Biochemist: The target is a PAS domain-containing protein from Alphaproteobacteria.

Target sequence: MAYWDDLRGDREYPPPGEVDPNVIGDDWPNCAMLEIADPLADSRFHHVGAELLHGKQVPDEFRLRDCPQDTLLHYLTDYLSRTLDKGVPMSLGGEGKVVSGDLLYRSILLPLSSDGTQIDYVLGAANGRLVTGDDS

Starting minibinder: RLYRRRKIMKKEVVKDGKTYLFEAYEANGKIYIDGPFASDGEPIIVEYPSDNTVAAYDKNDNLIVTLDLKKDFKQ

A model of the two together, with the target as the first chain:
């Protein structure tokens, strides 16, 4: 949230071209950059951090429809349409299943605009920690 | 891993018998939410209507709380 807010300055949305992976740094593997299309399922990922995928393979033309189930990426994008409808940054936290078990996750979706008004990209980030059932 | 930079501030809100924990951090003189947790693990959506305000909603779009970030987390 703080990076996006600083990047946009006085504008409503920062442009996607100003997002700099080197400034984001160690958090970049937890990020995704999505170009928004109509229908929404045709939206295309320009970056998906490895931490969002849990080792699953994805196609070279990676679209929202191709998002693997049981991944942080799925939970990150599950509320994408709501974020676009409201046109504001949205954070989501909860519990969900991934391939390795139950995950307590936090995520954020951050709208971007090339022209200053229409949202055409979204920057997302998510992390989580497994809930262990065997702690004594 | 990368806790060393931020000081975490916490606020609990109880609504309809559920407890919601909000964690916040400060950066560049502003306060940001690190995400809420519901006691039952249900998804919580947070939006930022303005620079110093957050609104948290349940999965049914019912308002849980509106927080003033300067007032509710500063002390």
């Amino acid at each position: 949230m703080a990076y996006w807010d600083d990047l946009r300055g006085d504008r409503e949305y920062p442009p996607p071209g100003e997002v700099d992976p080197n400034v984001i740094g160690d958090d970049w593997p937890n990020c995704a950059m999505l170009e928004i299309a109509d229908p929404l399922a045709d939206s295309r990922f320009h970056h998906v951090g490895a931490e969002l995928l849990h080792g699953k393979q994805v196609p070279d033309e990676f679209r929202l429809r191709d998002c693997p189930q049981d991944t942080l990426l799925h939970y990150l994008t599950d509320y994408l349409s709501r974020t676009l409808d409201k046109g504001v940054p949205m954070s989501l936290g909860g519990e969900g299943k991934v391939v390795s078990g139950d995950l307590l996750y936090r995520s954020i979706l951050l709208p971007l605009s090339s022209d200053g008004t229409q949202i055409d990209y979204v920057l997302g980030a998510a992390n989580g920690r497994l809930v262990t059932g065997d702690d004594s | 891993r990368l806790y060393r930079r931020r000081k975490i501030m916490k606020k609990e809100v109880v609504k309809d018998g559920k407890t919601y924990l909000f964690e916040a951090y400060e950066a560049n003189g502003k306060i940001y939410i690190d995400g809420p947790f519901a006691s039952d693990g249900e998804p919580i959506i947070v939006e930022y209507p303005s620079d110093n305000t957050v609104a948290a909603y349940d999965k049914n779009d019912n308002l849980i709380v509106t927080l003033d970030l300067k007032k509710d987390f500063k002390q």

Structural biologist: Every structure and binding outcome here is computed, and none is measured.

Biochemist: Does I44->Y + E47->Y make the binder hold more tightly or more loosely than the starting design?

Structural biologist: More loosely, by prediction. Both positions lie on the binder's fourth strand, where I44 makes a backbone hydrogen bond to target G93, and E47 rests against target K86 and V88, forming a salt bridge with the lysine. The mutant has no reliable pose. Lost charge or added bulk could be responsible.

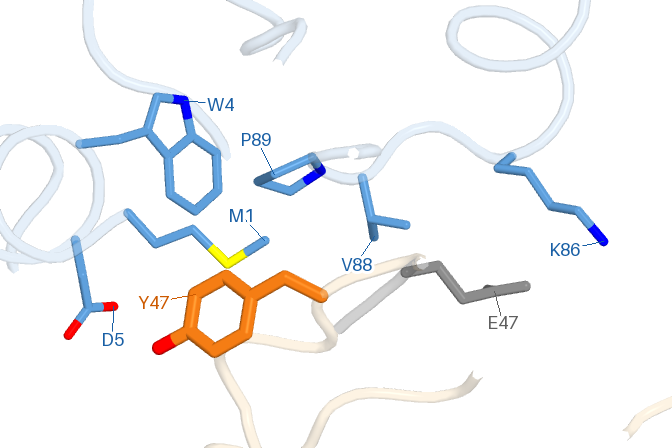
E47->Y near target K86, V88 and P89, with the old side chain gray, the new one orange and target residues blue. Here and below, any dashes link polar atoms that lie close in one sampled model; the discussion ignores those that don't recur across predictions.

Biochemist: How does binding shift, if at all, with L2->K + V46->I?

Structural biologist: It shows no real predicted shift, so the starting design remains the working design. Binder L2 grazes target D27, while lysine finds no lasting partner. On the fourth strand, I46 keeps valine's backbone bond to target S91 and adds packing there, to no evident benefit.

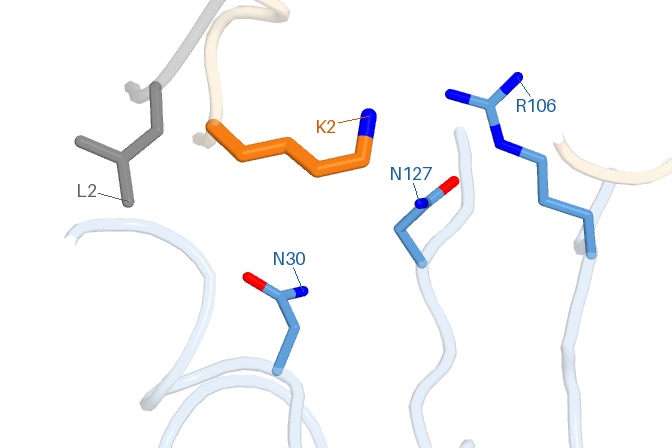
L2->K with target N30, R106 and N127, the old binder overlaid on the new pose.

Biochemist: Is Y25->I + Y32->M + Y48->I better, worse or a tie?

Structural biologist: Worse, as modelled, with no dependable pose. These tyrosines face the target's N-terminal end: Y25 brushes M1 and A2, Y32 covers both and hydrogen-bonds to D5, and Y48 meets M1 and P89. Their replacements lack rings and hydroxyls, which probably undermines this patch.

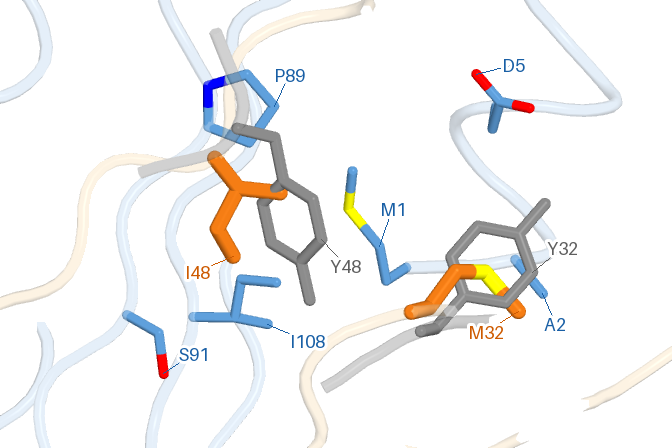
Y48->I and Y32->M near target M1, A2, D5 and P89.

Biochemist: After D34->A + P36->Q, does the binder attach better?

Structural biologist: Yes, it is predicted to attach better, and this becomes the working design. On the third strand, A34 gives up aspartate's salt bridge to target R106 but keeps the backbone bond, and binder F37 also leaves that arginine. Where proline only skims target G93, Q36 lies against it and hydrogen-bonds to target S91, including its backbone. Those bonds plausibly outweigh the losses, though neither mutation is tested alone.

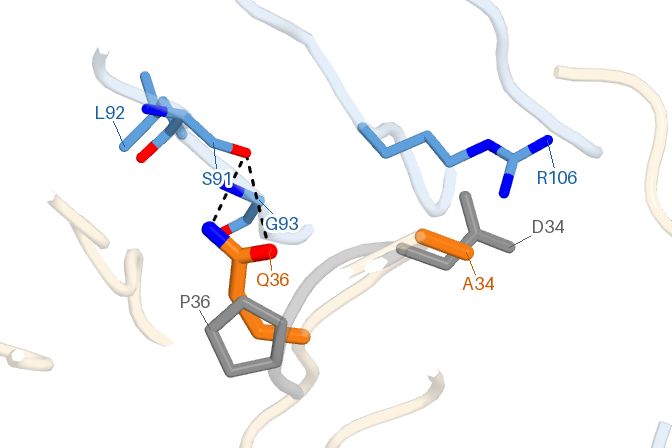
P36->Q and D34->A with target S91, L92, G93 and R106.

Biochemist: Does R1->N + E42->D make it less sticky?

Structural biologist: No, stickier in the prediction, so both mutations carry forward. Binder position 1 has no steady contact before or after, and loop residue 42 stays at the fringe of target G93 and G94. The contacts don't explain the gain.

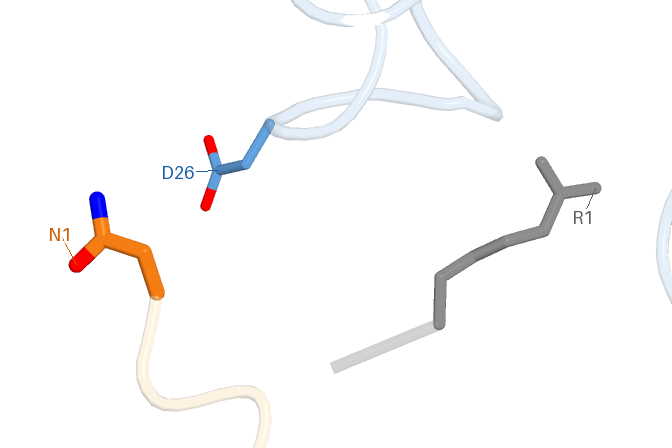
R1->N with target D26, the old binder overlaid on the new pose.

Biochemist: Would Y3->M + Y25->K give a stronger or weaker binder?

Structural biologist: Weaker, as computed. Binder position 3 holds no contact either way. In the working design, Y25 on the second strand sits against target A2 and hydrogen-bonds to its backbone. Lysine does neither, the likeliest cause.

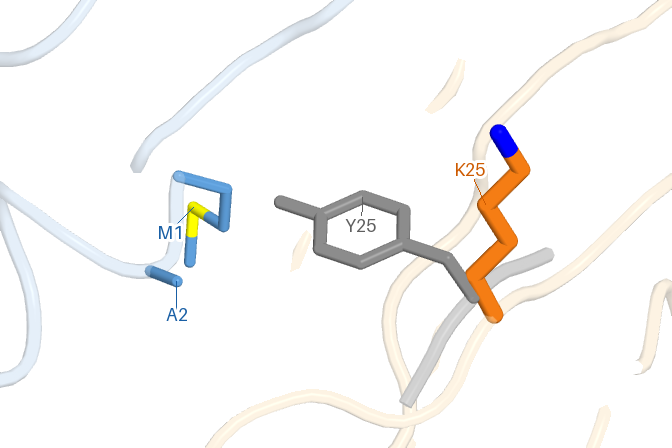
Y25->K beside target M1 and A2.

Biochemist: Is the hold tighter or looser with A34->M + Q36->Y?

Structural biologist: Far looser, by prediction. M34 retains the backbone bond to target R106. Y36 spreads over target S91, L92 and G93 and bonds to the backbones of L92 and S107, but loses glutamine's bonds to S91. Those particular bonds may matter, or the larger side chains may fit poorly.

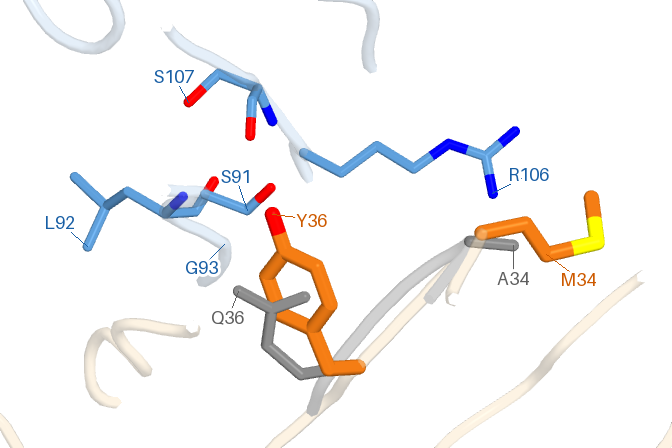
Q36->Y and A34->M with target S91, L92, G93, R106 and S107.

Biochemist: Does binding shift with F37->L + V46->I?

Structural biologist: The predicted binding stays about level, and the working design stands. Binder F37 now leans on target L104, which leucine scarcely reaches, so that packing seems dispensable. I46 again preserves the backbone bond to target S91.

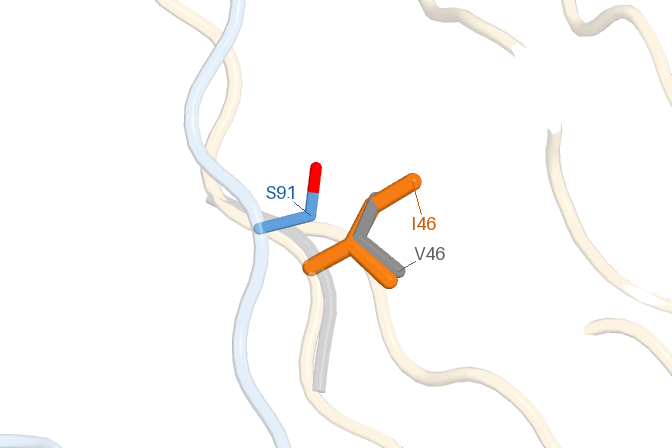
V46->I beside target S91.

Biochemist: Better, worse or tie for N1->R + E47->Y?

Structural biologist: Far worse in the model, with no trustworthy pose. Restoring arginine changes a binder position that has no steady contact, while tyrosine replaces a glutamate that pairs with target K86 and lies against M90. I suspect position 47, although the reversion may contribute.

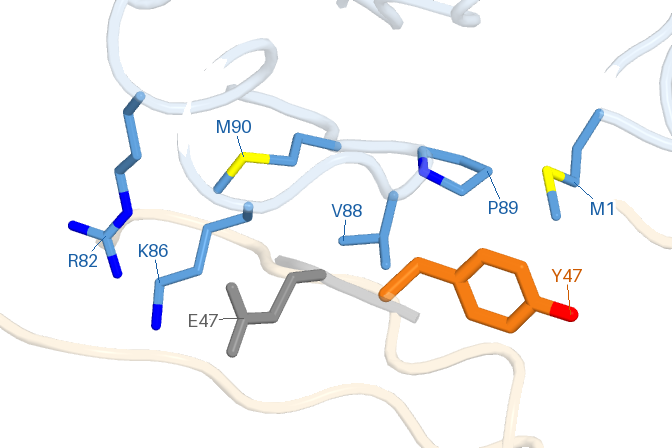
E47->Y near target R82, K86 and M90, the variant overlaid on the earlier design's pose.

Biochemist: Does it attach better after F37->Q + I44->V + K74->P?

Structural biologist: Yes, the computed attachment improves, making this the working design. Q37 has less contact with target L104 than phenylalanine does, V44 keeps the backbone bond to target G93, and binder position 74 remains uninvolved. Nothing there accounts for the improvement.

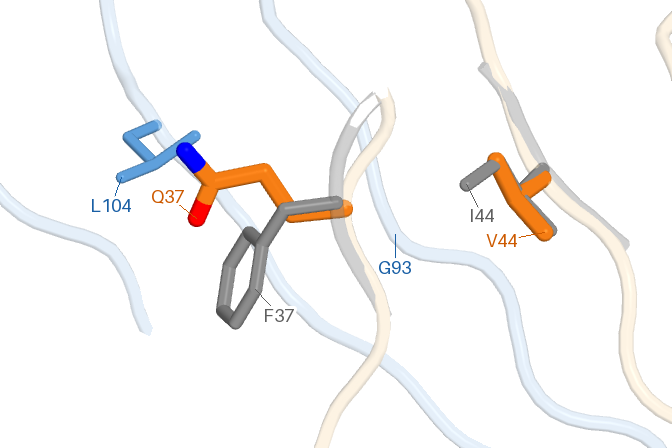
I44->V and F37->Q with target G93 and L104.

Biochemist: Is Y32->E + A34->S + E47->D less sticky?

Structural biologist: Yes, far less sticky by prediction, and the pose becomes uncertain. Binder Y32 covers target M1 and A2 and bonds to D5, so glutamate there would put like charges together. Aspartate shortens binder E47, which now bridges target R82 and K86. A34 has only slight contact with target R106, making serine a lesser suspect.

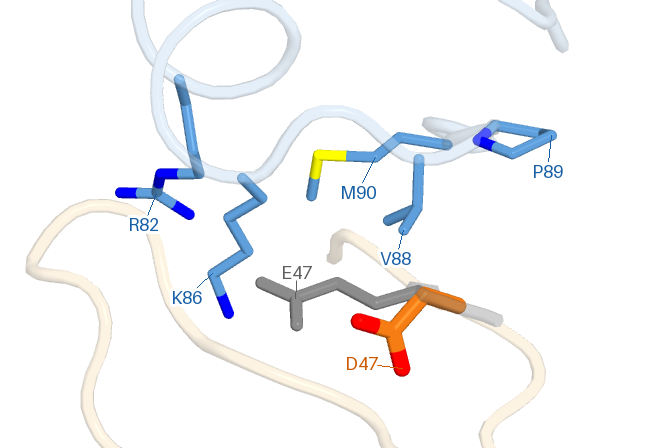
E47->D near target R82, K86 and M90.

Biochemist: Stronger or weaker with D42->N + E47->D?

Structural biologist: Weaker, as modelled. N42 still just skims target G93. D47 keeps the salt bridge to target K86 but loses R82 and the packing against M90, while binder Y48 loses a backbone bond to target P89. The charge at 47 is unchanged, which suggests that reach matters.

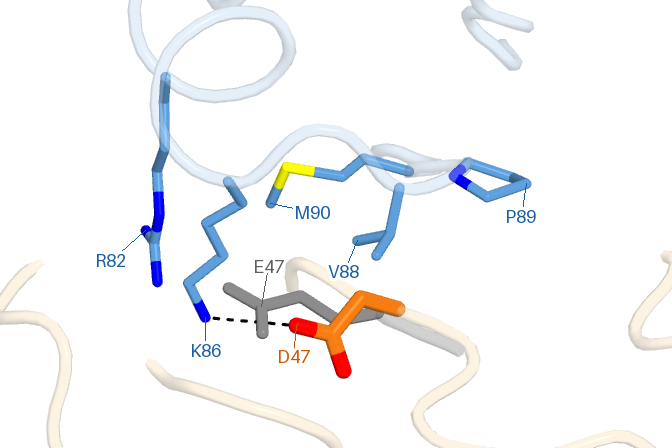
E47->D with target R82, K86, P89 and M90.

Biochemist: Does Y32->H + A34->P + P43->I tighten or loosen binding?

Structural biologist: It is predicted to loosen it greatly. H32 hardly reaches target D5 and abandons M1 and A2, and binder Y25 loses its hold on A2 as well. P34 stays marginal to target R106, though proline may distort the strand. In the loop, I43 gains packing against target Y79 and L92, evidently without compensating.

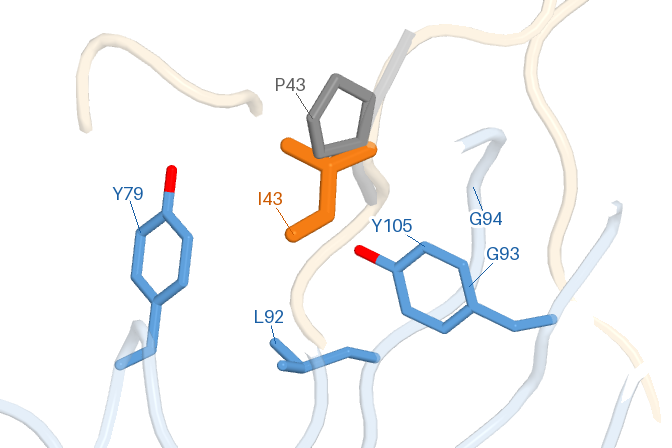
P43->I with target Y79, L92, G93, G94 and Y105.

Biochemist: Which way, if any, does Y25->W + E47->Y shift binding?

Structural biologist: Sharply downward in the prediction, leaving no credible pose. Tryptophan lacks the hydroxyl that binder Y25 can offer the backbone of target A2. Tyrosine at 47 cannot form glutamate's salt bridges with target R82 and K86, and its rigid ring may fit badly. Either change could be responsible.

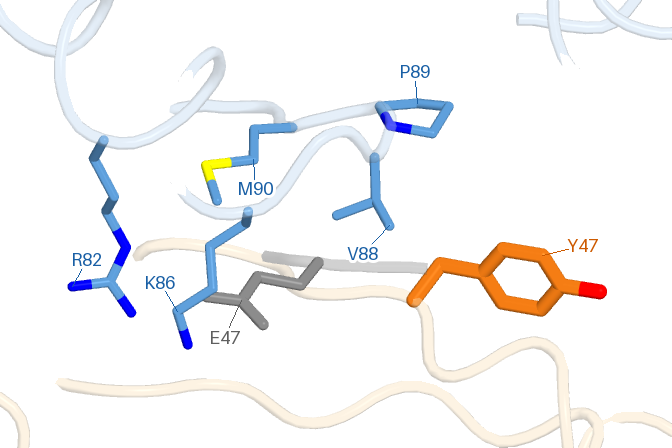
E47->Y near target R82, K86 and M90, the variant overlaid on the earlier design's pose.

Biochemist: Would you tag Y3->D + E23->I better, worse or tie?

Structural biologist: Worse, as computed. Binder Y3 now rests against target R106, and aspartate loses that contact despite its complementary charge. Position 23 has no steady partner either way. Binder D51 escapes the nearby negative charge of target D5, but the lost ring packing may count for more.

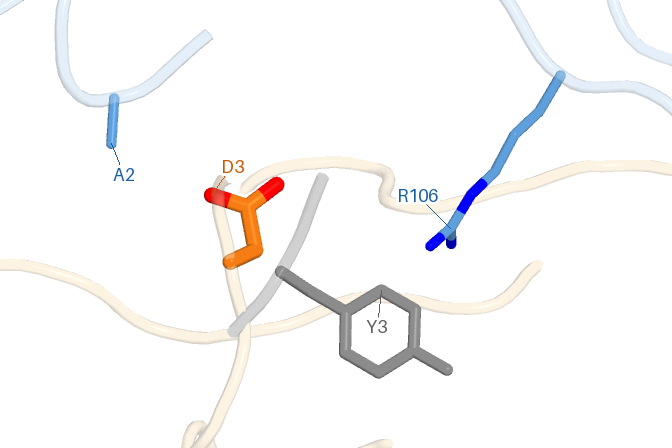
Y3->D with target A2 and R106.

Biochemist: After P49->I + D72->E, is attachment better?

Structural biologist: Yes, it is predicted to be better, and this is the new working design. Neither position holds the target directly. Elsewhere, binder I45 gains packing against target Y79 and M90, E47 trades its salt bridges for packing against target K86, and D51 no longer crowds target D5. Removing proline may let the fourth strand settle differently, but that is inference.

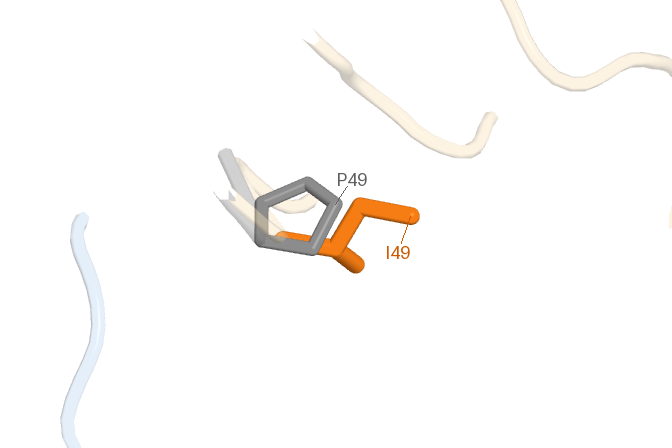
P49->I, with no target residue close enough to be drawn.

Biochemist: Does Q36->P + I45->L reduce stickiness?

Structural biologist: No, it is about equally sticky in the model, so the working design stays. P36 exchanges the hydrogen bonds to target S91 for packing against L92 and G93. L45 keeps isoleucine's contacts with target Y79, R82 and M90 and adds L92, while binder E23 gains a salt bridge to target R106. Gains and losses may cancel, so glutamine's bonds look replaceable.

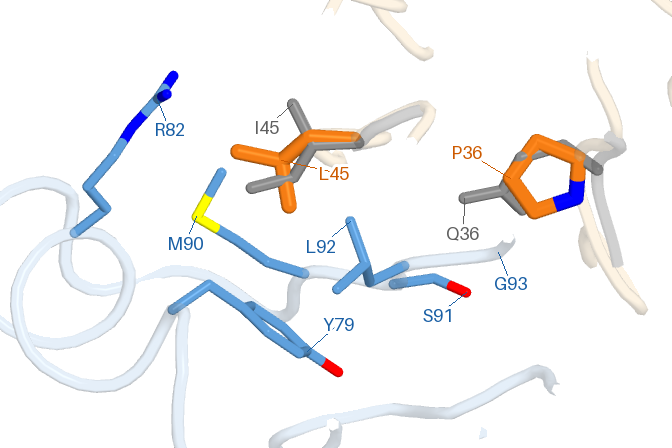
I45->L and Q36->P with target Y79, R82, M90, S91, L92 and G93.

Biochemist: Is G41->M + E47->D a stronger or weaker binder?

Structural biologist: Far weaker by prediction, with no settled pose. Binder G41 makes a backbone bond to target E95, possibly using a loop shape that methionine disfavors. E47 now lies along target K86, V88 and M90, and the shorter aspartate would offer them less surface.

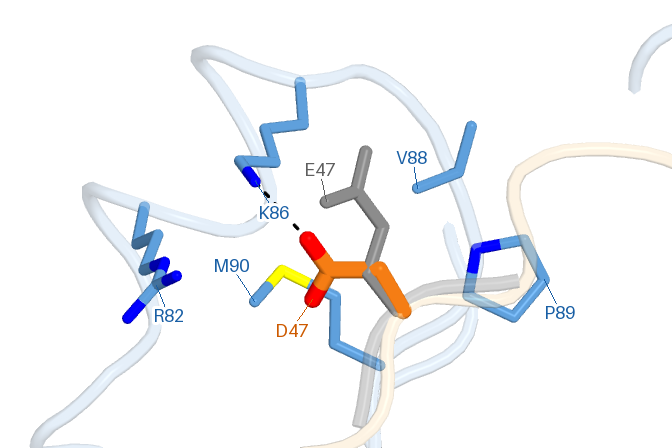
E47->D near target K86, V88 and M90.

Biochemist: Tighter or looser with Y25->L + D42->S + V46->M?

Structural biologist: Looser, as predicted. L25 loses both the packing and the hydrogen bond to target A2. S42 stays peripheral to target G93 and G94, and M46 keeps the backbone bond to target S91. Binder E47 regains its salt bridge to target K86 but leaves V88, and binder D51 again nears target D5. The missing tyrosine is a plausible cause.

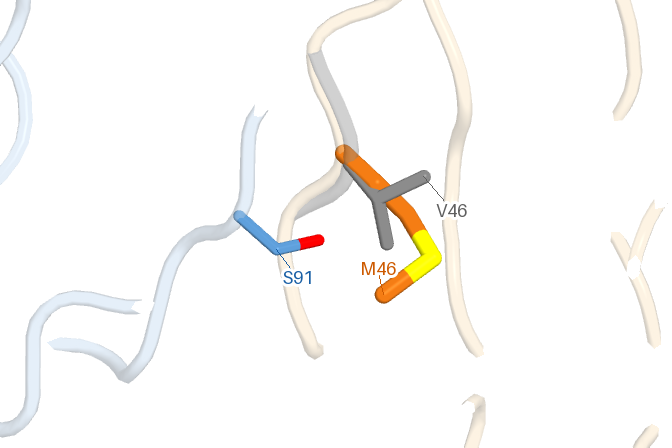
V46->M beside target S91.

Biochemist: Which design is best overall?

Structural biologist: The working design that carries R1->N + D34->A + P36->Q + F37->Q + E42->D + I44->V + P49->I + D72->E + K74->P. It is predicted to bind far better than the start, with a confidently modelled interface.

Final sequence: NLYRRRKIMKKEVVKDGKTYLFEAYEANGKIYIAGQQASDGDPVIVEYISDNTVAAYDKNDNLIVTLDLKKEFPQ

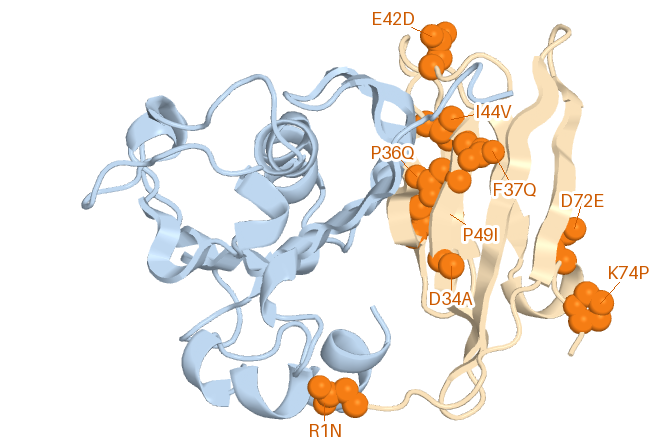
The final complex, with the target pale blue, the binder pale orange and side chains that differ from the start as orange spheres.

Biochemist: What does this target want from a binder?

Structural biologist: The predictions favor backbone pairing along its exposed strand, with binder G41, V44, V46 and Y48 bonded to target E95, G93, S91 and P89. Valine or isoleucine suits 44 and 46. Position 45 takes a branched hydrophobic side chain against target Y79, R82 and M90. At 47, they favor glutamate, apparently for its length and flexibility beside target K86, V88 and M90.

They also favor tyrosines at binder 25, 32 and 48 around the target's N-terminal end, a small alanine at 34 by target R106, and glutamine at 36 for target S91, though proline ties when paired with L45. Binder K30, D51 and D61 supply salt bridges to target D5, R8 and R82, but their importance is untested.

The designs that fare worse argue against replacing those tyrosines, putting tyrosine or aspartate at 47, or enlarging 34 and 36 together. Since mutations always come in groups, each single-position preference remains an inference.